Scientist: The target is a response regulator from Ekhidna sp.: MKLFTIDDDELIHKLYGLYLNDLMSGYRMESFFNGYDAIKYFEDHHSDGFDLPDLIILDINMPIMDGVEFLHQFNTIAPLLSKVPSIFIVTSCLLEEDYLRNLNYVTGVFNKPILKNTLKDMIFNQMQYD

The starting nanobody is: QVQLVESGGGLVQAGGSLRLSCAASGSTFSIYAMGWYRQAPGKQRDFLAVIRSSGRTNYADSVKGRFTISRDNAKNTAYLQMNSLKVEDTAVYYCAAIRSSGLSPIYWGQGTQVTVSS

Here is the predicted structure of the unmutated complex.
């Protein structure tokens, strides 16, 4: 299991790390503080599926490249990837939730902060029902 | 810098064909991969096809067998041959230049409208 966490708040990444340590062993987590750095990672590492994520937890409000702009850019590159992650939006700004849920590759939208059981459901329900 | 200009769009009946052209100016055309994308109103800009400088191609599943991408480096032009057009193919079509080893478009054209009538 490889996760991307894309959020400008350092404490959120630490929280997700604590949750994951309690929920499972053998996970890999890559943290990005804006959408641009995450897109650049795909650009630089797309040739090896081991380096690609299974799951992305994405915030919307971020500097440099926000989560909506990330999703638009991701939509242009995703068909060329050897593995395409599920994307969950976790944000404190739920304006236009229906719009966000209808963006390509978005599996779900949640209000920040999420609980450990919500993260558990993202990981284990995807693995059981996909 | 690369400037891209699409042409060949228009109105066509379902089942018909169109050929789009993307003329490039500025930097050396031959070092870029060239891509075609489309965007319908209220929707995201979707990938259709890419042709690498080597001639290698990739297609979206929705257009495989109907669309053919090609390039002519002597004319600094990329092409999209679109056959068996459907009403669902109605969109603004964009060409894009992509770094030779990359995924992300760097330069975009202004777009050309394609409308498929039943």
């Amino acid at each position: 299991m490889k996760l991307f966490t894309i959020d400008d708040d350092e404490l959120i990444h630490k929280l997700y790390g604590l949750y994951l340590n309690d929920l499972m062993s053998g996970y890999r987590m890559e943290s990005f503080f804006n959408g641009y750095d995450a897109i650049k990672y795909f650009e630089d590492h797309h040739s090896d599926g081991f380096d690609l994520p299974d799951l992305i937890i994405l915030d919307i409000n971020m500097p440099i490249m926000d989560g909506v702009e990330f999703l638009h850019q991701f939509n242009t590159i995703a068909p060329l990837l050897s593995k395409v992650p599920s994307i969950f939006i976790v944000t404190s700004c739920l304006l236009e939730e229906d719009y966000l849920r209808n963006l390509n590759y978005v599996t779900g939208v949640f209000n920040k902060p999420i609980l450990k059981n919500t993260l558990k459901d993202m990981i284990f329900n995807q693995m059981q029902y996909d | 810098q690369v400037q891209l200009v699409e042409s060949g769009g228009g109105l066509v009946q379902a089942g018909g064909s169109l050929r789009l052209s993307c003329a490039a100016s500025g930097s050396t055309f031959s070092i870029y991969a060239m891509g075609w994308y489309r965007q319908a109103p209220g929707k995201q800009r979707d990938f259709l096809a890419v042709i690498r400088s080597s001639g290698r191609t990739n297609y979206a599943d929705s257009v495989k067998g109907r669309f053919t991408i090609s390039r002519d480096n002597a004319k600094n032009t990329a092409y999209l041959q679109m056959n068996s057009l459907k009403v669902e193919d109605t969109a603004v079509y964009y060409c894009a230049a992509i770094r030779s080893s990359g995924l992300s478009p760097i330069y975009w054209g202004q777009g050309t409208q394609v409308t498929v009538s039943s």

Numbering each chain sequentially, where do they meet?

Colleague: At a mostly helical site. Binder Leu103, in CDR3, lies against target Phe42, His46, Ile77 and Leu80, and both it and Ser104 hydrogen-bond to target Glu43. Binder Tyr37, Phe47 and Asn58 cover target Thr76, Pro79 and Leu80, while framework residues 44 to 46 hydrogen-bond to target His72, Asn75 and Asn104. All structures and outcomes here are computed, not measured.

Scientist: What does the substitution L103P do in CDR3?

Colleague: It ranks worse than the start, and no reliable pose emerges. Leucine filled a largely hydrophobic patch and bonded to target Glu43 through its backbone. Proline restricts the backbone and lacks an amide hydrogen, which may disturb both interactions.

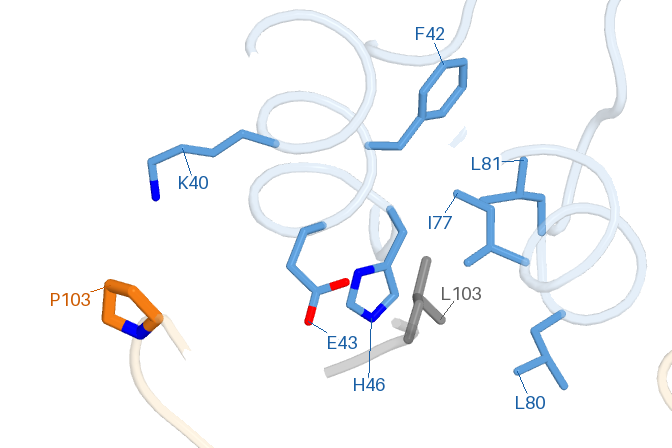
L103P overlaid on the earlier pose, with the old side chain gray, the new one orange and target residues, including Phe42, Glu43 and Leu80, blue. These views use one predicted model apiece and draw its polar contacts as dashes; the description keeps to bonds found in a majority of the models.

Scientist: And N58Q, in CDR2?

Colleague: That ranks better and becomes the running best. Glutamine rests against target Leu80 as asparagine did, and binder Trp108 gains contact with target Thr76. The longer side chain may let the binder settle differently.

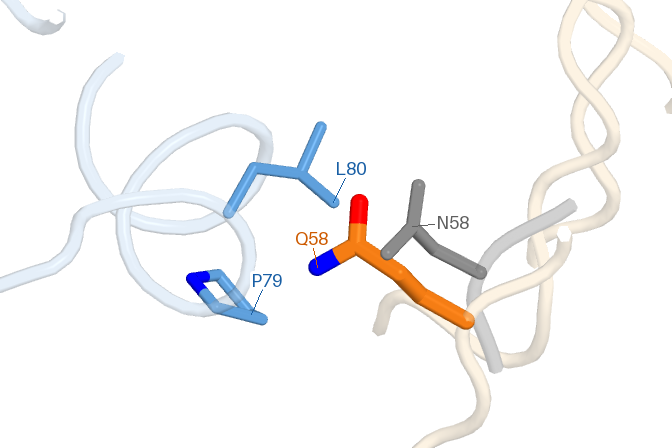
N58Q beside target Pro79 and Leu80.

Scientist: What about adding I98L in CDR3?

Colleague: It scores above the running best and is kept. The contacts don't explain why: neither side chain steadily touches the target. Binder Tyr37 and Asp46 even lose hydrogen bonds to target Thr76 and Asn104, respectively, and the Trp108 contact disappears.

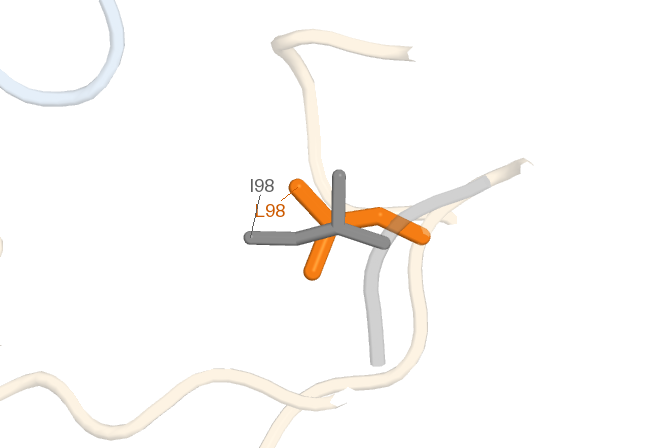
I98L, with no target residue near enough to draw.

Scientist: How does S101L fare in the same loop?

Colleague: It is predicted to bind worse. The backbone hydrogen bond to target His46 persists, and binder Asp46 regains its bond to target Asn104, so the contacts offer no clear cause.

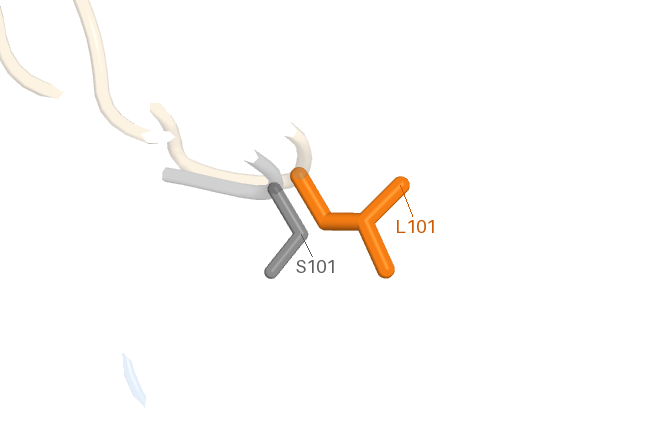
S101L, with no target residue within drawing range.

Scientist: What comes of L103V?

Colleague: Predicted affinity is higher, so valine is carried forward. It gives up leucine's packing against target Phe42 and Glu43 but keeps His46, Ile77, Leu80 and the backbone bond to Glu43. Binder Ser104 loses its side-chain bond to Glu43 and now meets Ile77, while binder Trp108 returns to target Thr76. A compact hydrophobic residue may seat the loop better.

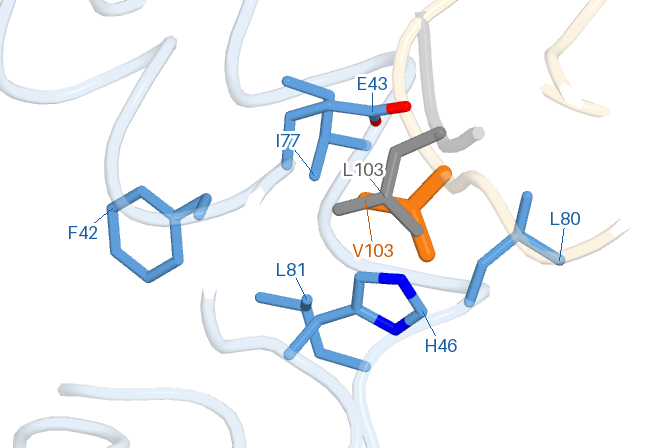
L103V among target Phe42, Glu43, His46, Ile77 and Leu80.

Scientist: And V50E, in CDR2?

Colleague: It ranks far worse. Valine only grazed target Leu80, and the variant cannot be placed with confidence. A charge beside that hydrophobic side chain is probably costly.

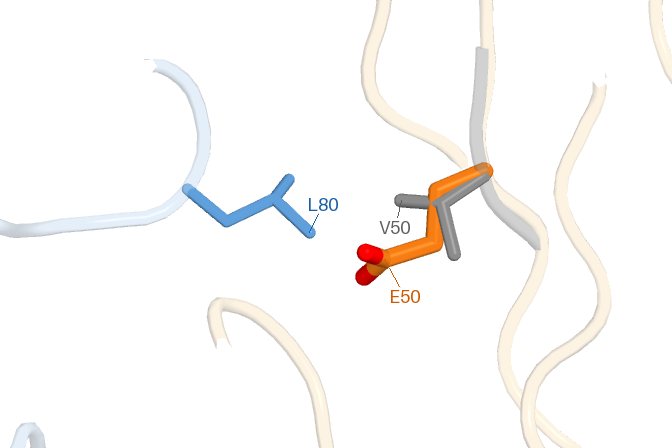
V50E overlaid on the earlier pose, near target Leu80.

Scientist: What happens with P105H in CDR3?

Colleague: It scores far below the running best, with no dependable pose. Proline hardly reached target Thr76, so its value may lie in shaping the loop.

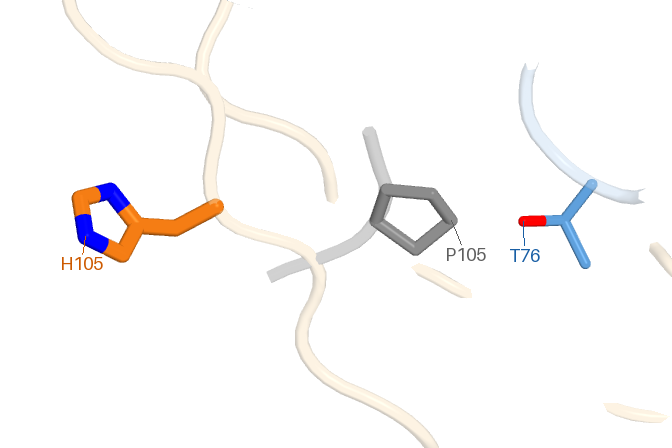
P105H overlaid on the earlier pose, near target Thr76.

Scientist: How does the round with R52K, in CDR2, go?

Colleague: Predicted affinity is much lower. Arginine brushed target Leu80, whereas lysine makes no lasting contact. Binder Tyr37 and Gln58 actually gain hydrogen bonds to the backbone of target Thr76 and Pro79, leaving so large a drop unexplained.

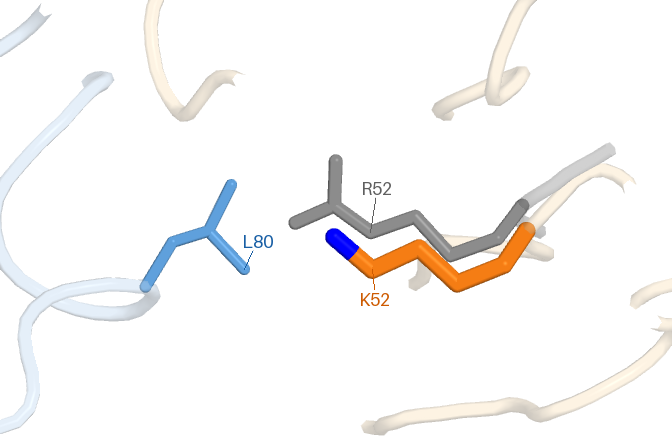
R52K near target Leu80.

Scientist: What about V103T and P105N together?

Colleague: The pair ranks far worse, and its placement is uncertain. Threonine brings a hydroxyl where valine met target Ile77 and Leu80, while asparagine replaces the rigid proline near target Thr76. Either or both could be responsible.

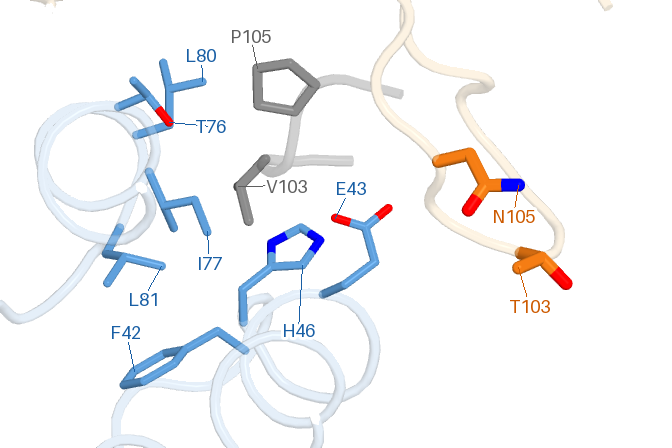
V103T and P105N overlaid on the earlier pose, near target His46, Thr76, Ile77 and Leu80.

Scientist: And R52F with S104A?

Colleague: That is expected to be a much weaker binder, with no trustworthy pose. It replaces both the arginine near target Leu80 and the serine that lay against target Glu43 and Ile77. Alanine could in principle keep serine's backbone bond to Glu43, but the two substitutions' effects cannot be separated.

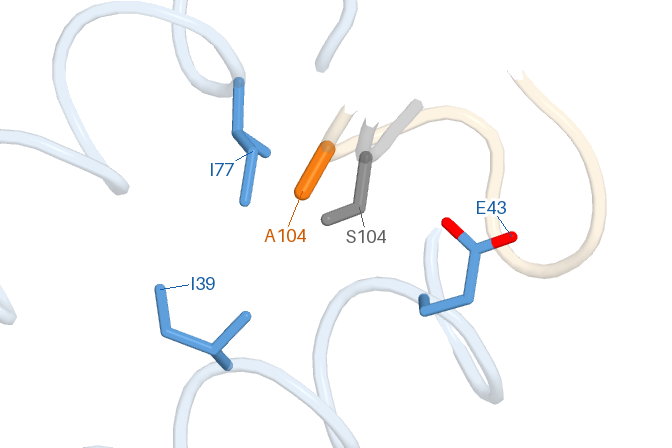
S104A overlaid on the earlier pose, near target Ile39, Glu43 and Ile77.

Scientist: What does V103W do?

Colleague: It scores far below the running best and yields no reliable pose. Valine fitted against target His46, Ile77 and Leu80, where tryptophan's double ring is probably too bulky.

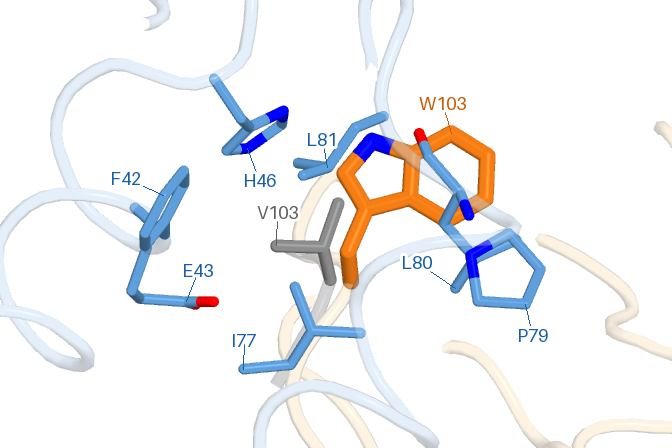
V103W overlaid on the earlier pose, among target His46, Ile77 and Leu80.

Scientist: How about S101Y?

Colleague: It ranks about the same, so serine stays. Both residues bond to target His46 through the backbone, which needs no particular side chain, though that doesn't explain why leucine fared worse.

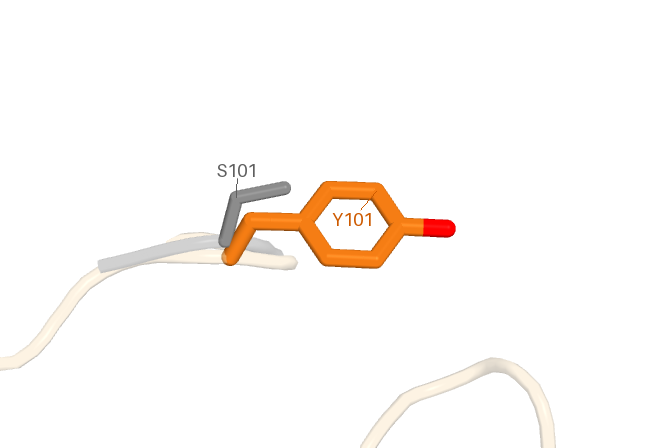
S101Y, with no target residue close enough to show.

Scientist: And P105L?

Colleague: It is predicted to bind far worse, and the pose is unresolved. Hydrophobic leucine serves no better than histidine near target Thr76, which supports the idea that proline's backbone constraint matters.

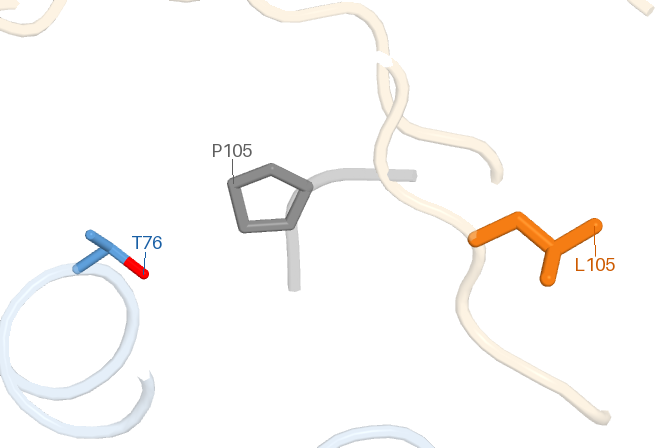
P105L overlaid on the earlier pose, beside target Thr76.

Scientist: What is the result of V103R?

Colleague: It ranks far worse, with no convincing placement. A long, charged side chain seems poorly suited to valine's spot against target Ile77 and Leu80, even with acidic Glu43 nearby.

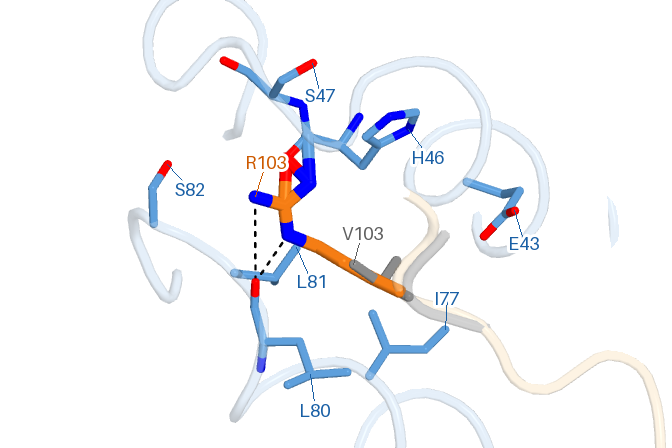
V103R among target Glu43, His46, Ile77 and Leu80.

Scientist: What about R99H with S104T, both in CDR3?

Colleague: Together they rank better and become the running best. Arg99 formed a salt bridge with target Glu43, which histidine only skims. Thr104 keeps serine's backbone bond to Glu43 and adds a side-chain hydrogen bond, in place of packing against target Glu43 and Ile77. That bond may offset the lost salt bridge, but neither substitution can be credited alone.

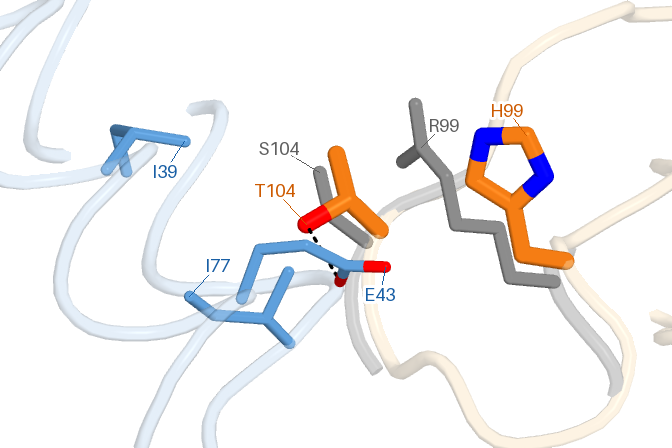
R99H and S104T with target Ile39, Glu43 and Ile77.

Scientist: And V103R on this new background?

Colleague: Predicted affinity is again far lower, without a dependable pose. Valine still contacted target His46, Ile77 and Leu80, and the altered loop appears no more able to accommodate arginine there.

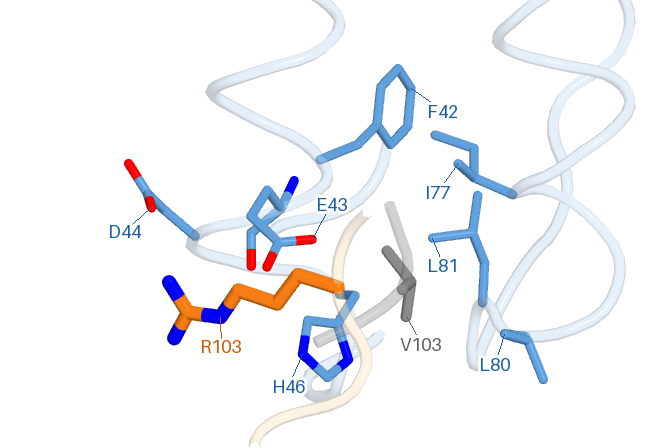
V103R overlaid on the earlier pose, near target Glu43, His46, Ile77 and Leu80.

Scientist: Which design is best overall?

Colleague: The one carrying N58Q, I98L, R99H, L103V and S104T. It ranks far better than the start, and its interface is predicted with confidence.

Its sequence is: QVQLVESGGGLVQAGGSLRLSCAASGSTFSIYAMGWYRQAPGKQRDFLAVIRSSGRTQYADSVKGRFTISRDNAKNTAYLQMNSLKVEDTAVYYCAALHSSGVTPIYWGQGTQVTVSS

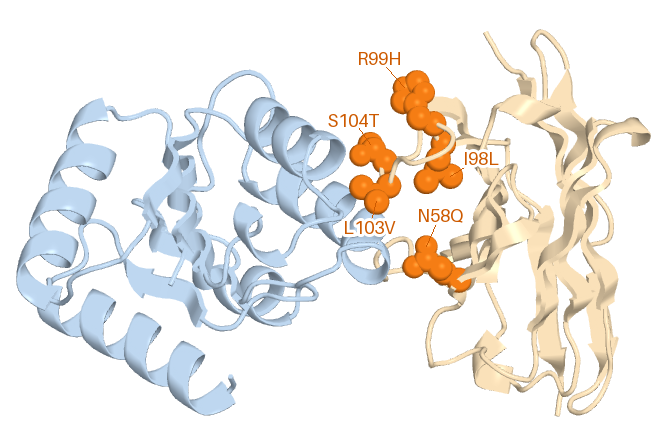
The final complex, with the target pale blue, the binder pale orange and side chains that differ from the start as orange spheres.

Scientist: So what does this target want from a binder?

Colleague: The predictions favor a compact hydrophobic residue at binder position 103, against target His46, Ile77 and Leu80, with valine ahead of leucine. Around it, the CDR3 backbone hydrogen-bonds to target Glu43 and His46. A small hydroxyl-bearing residue at 104 can add another bond to Glu43, though threonine's advantage is seen only alongside His99.

The framework supplies much of the rest, although no round varies it. Aromatic Tyr37, Phe47 and Trp108 cover target Thr76, Pro79 and Leu80, while polar Gln44, Asp46 and the Arg45 backbone bond to target His72, Asn75 and Asn104. In the binder's loops, the predictions prefer Gln58 against target Leu80, and also Leu98, Val50, Arg52 and Pro105, which touch the target little or not at all. Sparse contact therefore doesn't make a position free to change.

In the binder, they disfavor proline, great bulk or positive charge at 103, glutamate at 50, leucine at 101, even the conservative lysine at 52, and every replacement tried for Pro105.